# Interface mutations in a minibinder against an MD-2-related protein

The target is an MD-2-related lipid-recognition domain-containing protein from Sophophora.

Target sequence: MYFKHLVVLSFVFAAYQIVQITSRVELTNLKCIPLDKSFADFEYCRIKAVNRSYKYLALKVNLFKVPVTNVSINVSVLKRLNGYKPFLYNITFDACKFMSSKNTNPLIKYFYSFISEHSNMNHSCPYSHDLIVDKVSIEFLNHQLTEVLPVPEGDYAFYTSWYAYGKNRADVRIYATIT

Starting binder: NEEEKQRDLVIVLALFYYEYASMLLAELAESPEELAENLKQLDKVMKRAMKNAKNPKEFAVAFQKALEERIAEQQ

The predicted pose of the binder on its target:
Amino acid sequence: MYFKHLVVLSFVFAAYQIVQITSRVELTNLKCIPLDKSFADFEYCRIKAVNRSYKYLALKVNLFKVPVTNVSINVSVLKRLNGYKPFLYNITFDACKFMSSKNTNPLIKYFYSFISEHSNMNHSCPYSHDLIVDKVSIEFLNHQLTEVLPVPEGDYAFYTSWYAYGKNRADVRIYATIT
Amino acid sequence: NEEEKQRDLVIVLALFYYEYASMLLAELAESPEELAENLKQLDKVMKRAMKNAKNPKEFAVAFQKALEERIAEQQ
Repeated sequence: MYFKHLVVLSFVFAAYQIVQITSRVELTNLKCIPLDKSFADFEYCRIKAVNRSYKYLALKVNLFKVPVTNVSINVSVLKRLNGYKPFLYNITFDACKFMSSKNTNPLIKYFYSFISEHSNMNHSCPYSHDLIVDKVSIEFLNHQLTEVLPVPEGDYAFYTSWYAYGKNRADVRIYATIT
Repeated sequence: NEEEKQRDLVIVLALFYYEYASMLLAELAESPEELAENLKQLDKVMKRAMKNAKNPKEFAVAFQKALEERIAEQQ
């Protein structure tokens, strides 16, 4: 009786596997929002387009109140419908605990894998230096995202909110289109 | 190690499959009873797909196969 909806799932996921093989990711915008410039500010925040097919994400945060020993991060995924609406994932975690633990949540590890080899934050707290993320290329993102996840076509935003000592100090928002 | 990485990626993909499938079933459901039954079937499919999958591609294939088997059993 109720398994007609299972047939719908079968078609949807079979179609997604086909789409995933042919999907591509395009970085469309990057917004870095300092919320407390006495604590941190962005020296640069950009998507660099080397050519039509090669873009990369780069940003640098100056930290003015070091050492930083307390960091929490919220990661939210949004999909554009009539405005950007929540889509599947919204997680908050203690970044210092994550970096010091050998056993970590696979989803947090997955999100971190997008920047870990392209940043100077790949060590446990404290952080007593400016933070750099550089050369996160469209090729790398495409491989990391679409090879594993059959994300539906559309416009997406990845909102990250960075808290230190209980206060939101900066937001980084990454916008992408999946076709 | 590579084996552990692949198992982590299976978990990531399975979480995506579960969340998206649950959302679709909730949108399609005409009653709470229908949703509950469909989610029960989804749980069975998820358990079957996770059992022996060593990487994300194996999970995707196993999920599809388990889902089609459940459909055939209900006809």

All structures are computed, and each effect on binding is predicted from the modelled interface rather than measured.

## Binder helices 1 and 3

Predicted affinity for Leu13→His + Leu67→Tyr + Ile71→Val goes down from the starting binder, the initial template. His13 hydrogen-bonds to the backbone of target Leu149 but leaves target Pro150. Tyr67 and Val71 turn toward target Phe3, Leu67's contacts with target Leu9 and Ser10 disappear, and the binder shifts. Added polarity or altered bulk may disturb these largely hydrophobic patches.

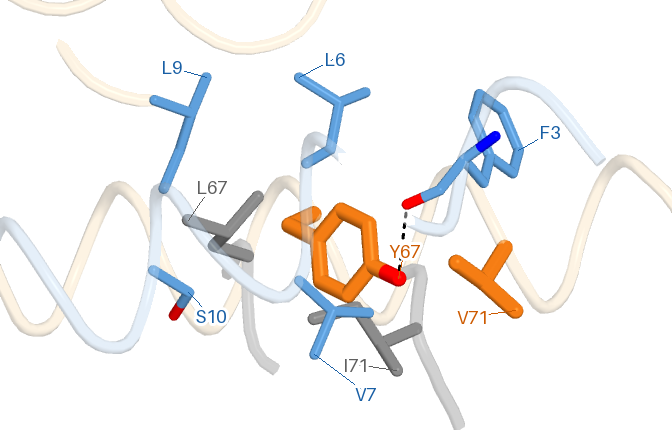
Leu67→Tyr + Ile71→Val (old side chains gray, new orange) beside target Phe3, Leu6, Val7, Leu9 and Ser10 (blue). These views use one predicted model apiece and draw its polar contacts as dashes; some don't hold up in repeat predictions, and the text doesn't count them.

Modelled binding strength for Leu28→Arg seems level with the template, which is kept. Arginine preserves leucine's contacts with target His5 and Val8, probably because its long aliphatic stem can stand in for leucine.

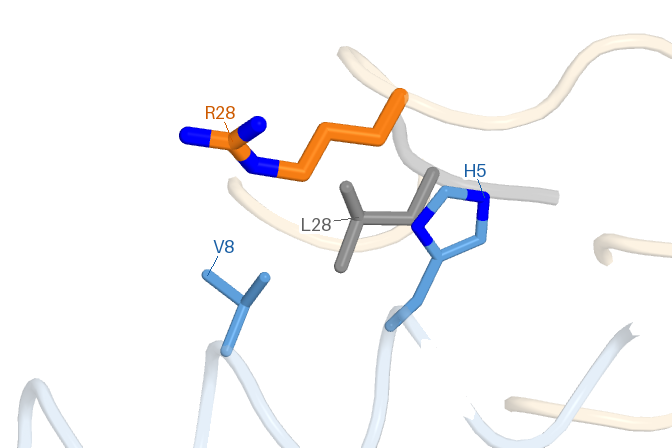
Leu28→Arg beside target His5 and Val8.

Judged against the template, Glu4→Gly + Ala21→Ser + Leu24→Val confers little change in predicted binding and is not retained. Glu4 only grazes target Lys109, so it has little to lose. Ser21 and Val24 keep target Leu9 while releasing target Phe13 and Val12, respectively. Binder Tyr20 picks up the latter, perhaps compensating.

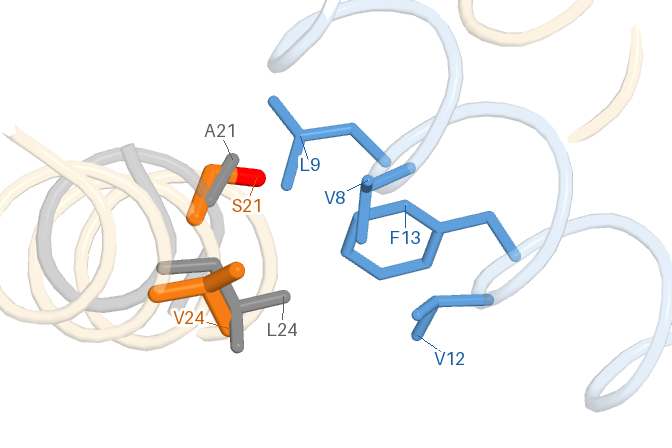
Ala21→Ser + Leu24→Val beside target Val8, Leu9, Val12 and Phe13.

## The surface around target Leu88

The predicted effect of Glu19→Lys is favorable for binding, and this variant becomes the template. Where glutamate hardly reaches target Leu88, lysine hydrogen-bonds to its backbone and lies against both it and target Tyr89. The gain plausibly arises because lysine, unlike glutamate, can donate a hydrogen bond to a backbone carbonyl.

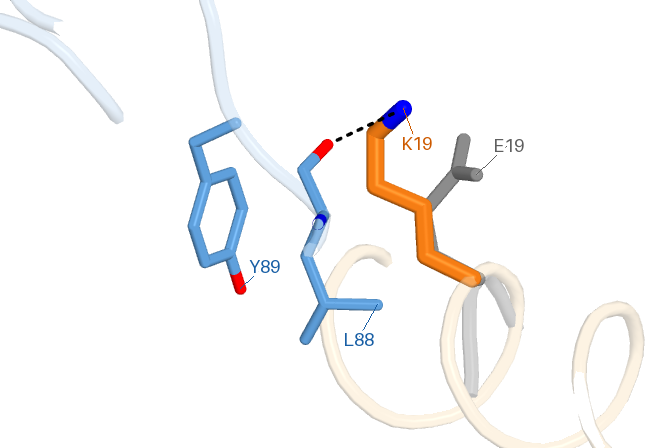
Glu19→Lys beside target Leu88 and Tyr89.

Predicted affinity for Val12→Met + Phe16→Pro + Glu68→Met falls sharply, and the template stands. The binder cannot be placed reliably, so its new contacts are unknown. In the template, binder Val12 nestles against target Pro106, Leu107 and Tyr110, while Phe16 bridges target Leu88 and the Leu149 loop. Proline removes that aromatic bridge and may distort helix 1, though its effect is not isolated.

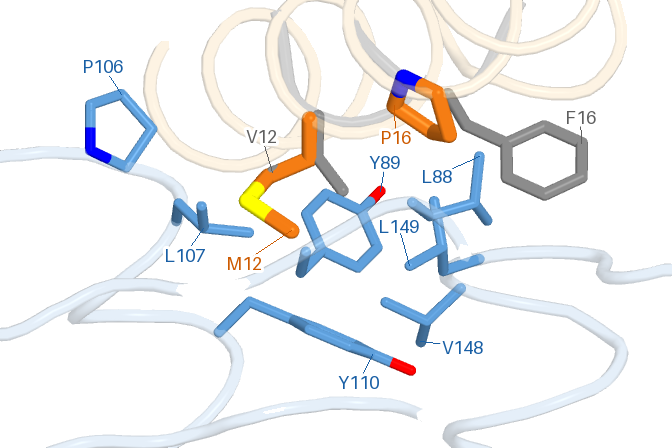
Val12→Met + Phe16→Pro with target Leu88, Tyr89, Pro106, Leu107, Tyr110 and Leu149.

## The target's N-terminal helix

Computed binding strength for Leu28→Phe + Phe63→Leu + Arg70→His seems lower than for the template, which is unchanged. Phe28 trades target Val8 for Tyr2, Leu63 trades target Phe13 for Ser10, and His70 meets target Phe3. The binder moves and Lys19 loses its hydrogen bond. Lost aromatic packing at position 63 may contribute.

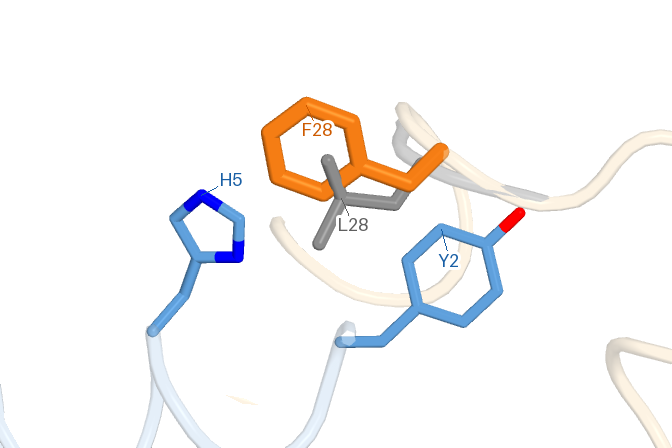
Leu28→Phe beside target Tyr2 and His5, with the old binder overlaid on the new pose.

Relative to the template, Leu25→Met + Leu28→Arg + Ala60→Lys confers improved predicted binding and is carried forward. Met25 keeps target Leu9 and adds His5. Arg28 gives up target Val8 but makes a backbone hydrogen bond with target His5, and Lys60 rests against target Gln17, which alanine scarcely reaches. Longer side chains may help, but no single mutation can be credited.

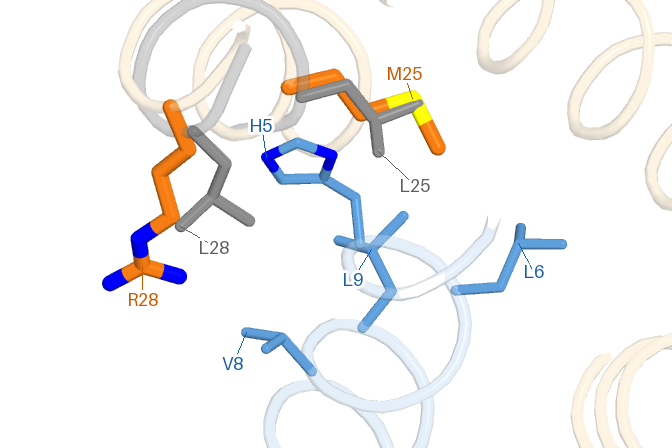
Leu25→Met + Leu28→Arg beside target His5, Leu6, Val8 and Leu9.

The effect of Arg28→Leu + Asn38→Asp + Gln74→Ala is predicted to be unfavorable, so the variant is dropped. Asp38 preserves the hydrogen bond to target His5, and Ala74 still touches target Phe3. Leu28 regains target Val8, but binder positions 28 and 34 lose their hydrogen bonds to target His5, a possible source of the decline.

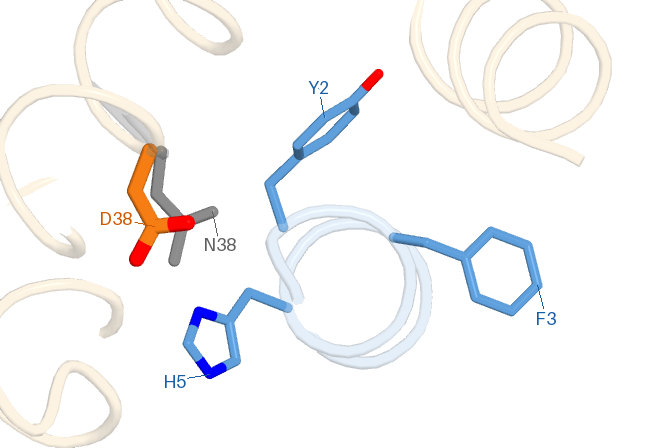
Asn38→Asp beside target Tyr2, Phe3 and His5.

## The regions around target Val148 and Ser10

Predicted affinity for Leu13→Val + Leu24→Met + Arg70→Val goes up, making this the template. The smaller Val13 keeps target Val148 and Leu149 while releasing Pro150. Met24 extends beyond target Leu9 to target Val12, and Val70 only brushes target Leu6. Binder Lys60 gains hydrogen bonds to target Gln20 and the backbone of target Val148, suggesting that the mutations together seat the binder better.

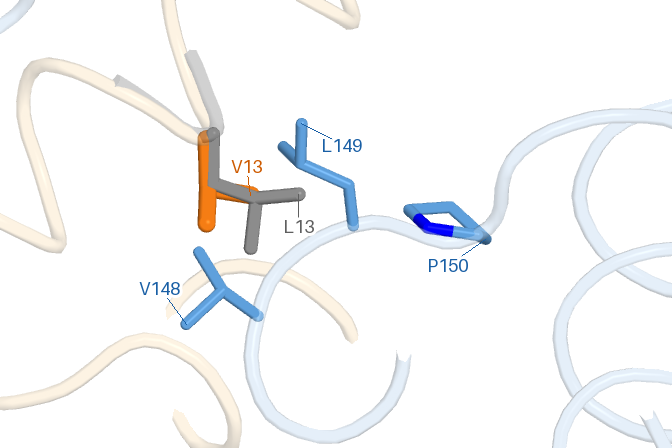
Leu13→Val beside target Val148, Leu149 and Pro150.

Modelled binding strength for Val13→Gln + Asn38→Asp + Gln64→Met seems far lower, and the template is kept. Gln13 only skims the target's Leu149 loop, and neither Asp38 nor Met64 holds a lasting contact as the binder shifts. Likely costs include losing Val13's nonpolar fit and Gln64's hydrogen bonds to target Ser10.

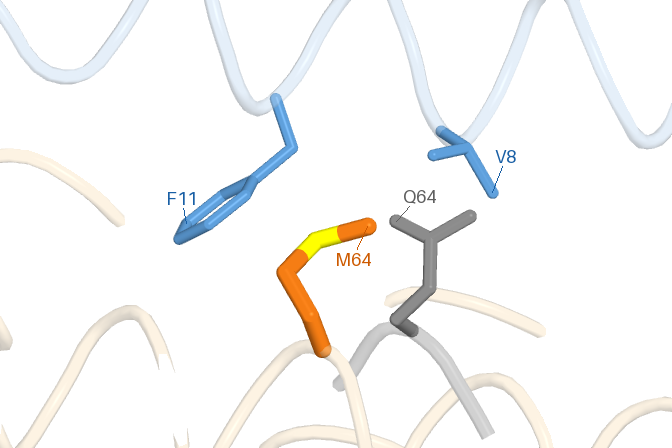
Gln64→Met near target Val8 and Phe11, with the old binder overlaid on the new pose.

Judged against the template, Tyr20→Lys + Met24→Phe + Gln64→Met confers greatly diminished predicted binding and is discarded. Lys20 still hydrogen-bonds to target Tyr16 but loses the ring's contacts with target Phe87 and Pro152. Phe24 exchanges target Val12 for Val8. Met64 touches target Ser10 without hydrogen-bonding, suggesting that packing may be a poor substitute for glutamine's amide.

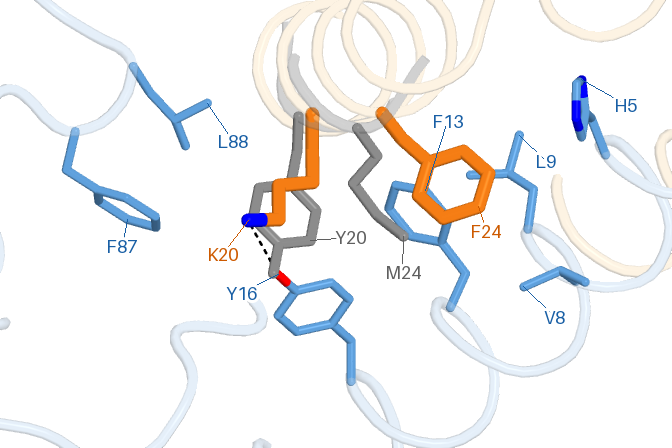
Tyr20→Lys + Met24→Phe beside target Val8, Leu9, Phe13, Tyr16, Phe87 and Leu88.

## The hydrophobic face of binder helix 1

The computed effect of Val12→Met alone is strongly unfavorable for binding, so the template keeps valine. Met12 retains target Leu107 and Tyr110 but trades target Pro106 for Leu149. The binder shifts, separating Tyr17 from target Phe13 and breaking Lys19's hydrogen bond. This site appears to suit a compact side chain, with hydrophobicity alone being insufficient.

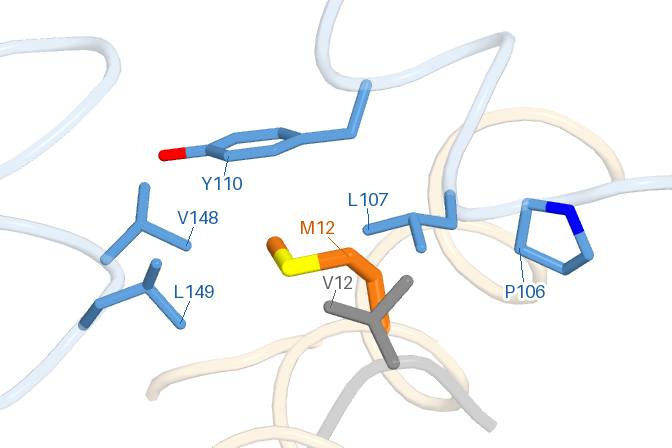
Val12→Met beside target Pro106, Leu107, Tyr110, Val148 and Leu149.

Predicted affinity for Leu9→Lys + Leu15→Ile + Tyr17→Arg drops steeply, leaving the template in place. Lys9 gives up target Val148 and forms a salt bridge with target Glu147, Ile15 nearly loses target Leu107, and Arg17 abandons target Phe13 for Ile18. The binder docks differently, perhaps because charges suit this nonpolar face poorly.

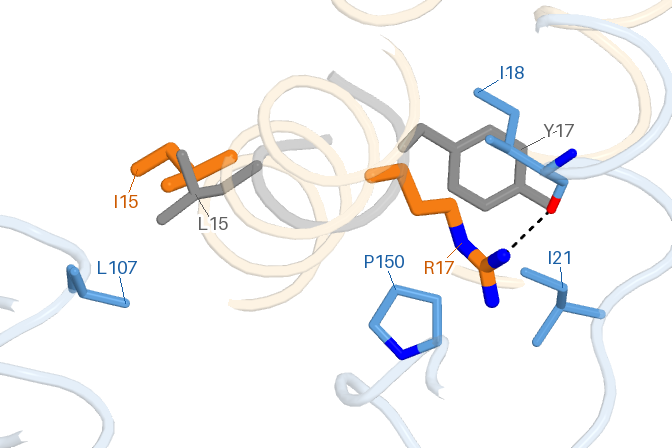
Leu15→Ile + Tyr17→Arg near target Ile18, Ile21, Leu107 and Pro150, with the old binder overlaid on the new pose.

Expected binding strength for Val13→Gln + Tyr17→Phe + Tyr20→Leu seems lower than for the template, which is retained. Gln13 hydrogen-bonds to the backbone of target Val148 but loses target Leu149. Phe17 and Leu20 meet target Ile18 instead of Phe13, and the hydrogen bond to target Tyr16 disappears. The accompanying shift suggests that the replaced residues help position helix 1.

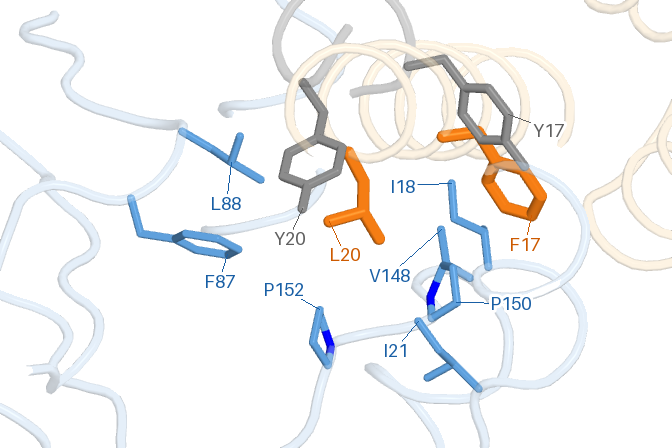
Tyr17→Phe + Tyr20→Leu with target Ile18, Phe87, Leu88, Pro150 and Pro152.

## Binder position 13 and helix 3

Compared with the template, Val13→Thr + Gln64→Met + Gln74→Ala confers much weaker predicted binding and is not adopted. Thr13 replaces valine's packing with a hydrogen bond to the backbone of target Val148. Met64 leaves target Ser10 for Val19, and Ala74 leaves target Phe3 for a backbone hydrogen bond with Lys4. The new contacts apparently do not repay those lost.

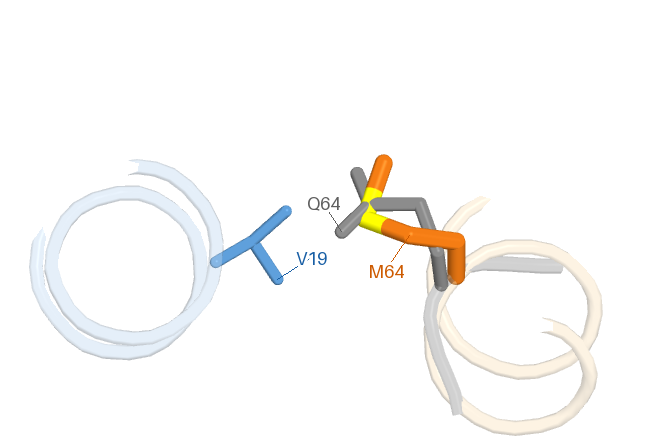
Gln64→Met near target Val19, with the old binder overlaid on the new pose.

## The whole interface

The best design carries Leu13→Val + Glu19→Lys + Leu24→Met + Leu25→Met + Leu28→Arg + Ala60→Lys + Arg70→Val. Its interface is modelled with confidence, and its predicted binding is far better than the starting binder's.

Final binder: NEEEKQRDLVIVVALFYYKYASMMMAERAESPEELAENLKQLDKVMKRAMKNAKNPKEFKVAFQKALEEVIAEQQ

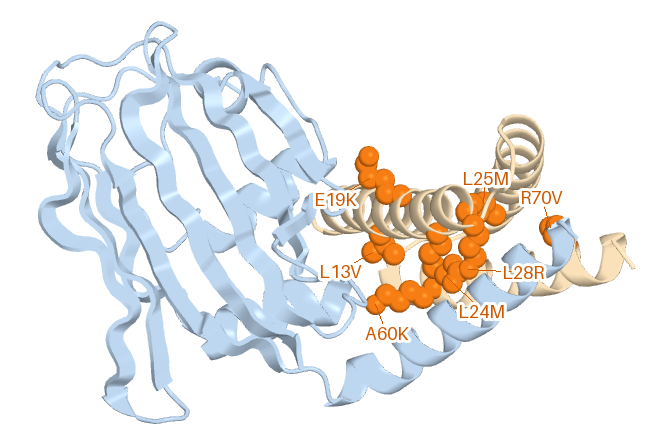
The final complex, with the target pale blue, the binder pale orange and side chains that differ from the start as orange spheres.

The predictions favor a largely hydrophobic face on binder helix 1. Compact Val12 sits against target Pro106, Leu107 and Tyr110, and nonpolar Leu9 and Val13 meet target Val148. Aromatic residues at binder positions 16, 17 and 20 cover target Phe13 and the target loops around Leu88 and Pro150. Beside them, Lys19 bonds to the target backbone and provides the only gain traced to a single mutation.

Along the target's N-terminal helix, the predictions favor binder Met24 and Phe63 for packing, with Lys60 and Gln64 for hydrogen bonds, although this evidence comes from combined mutations. Binder position 28 accepts leucine or arginine, and positions 4 and 21 appear tolerant.

The clearest change to avoid is methionine at binder position 12. Combined variants also argue against proline at 16, polar residues at 13, positive charges at 9, 17 and 20, and methionine at 64. A new hydrogen bond or salt bridge is not expected to rescue binding when the surrounding packing is lost.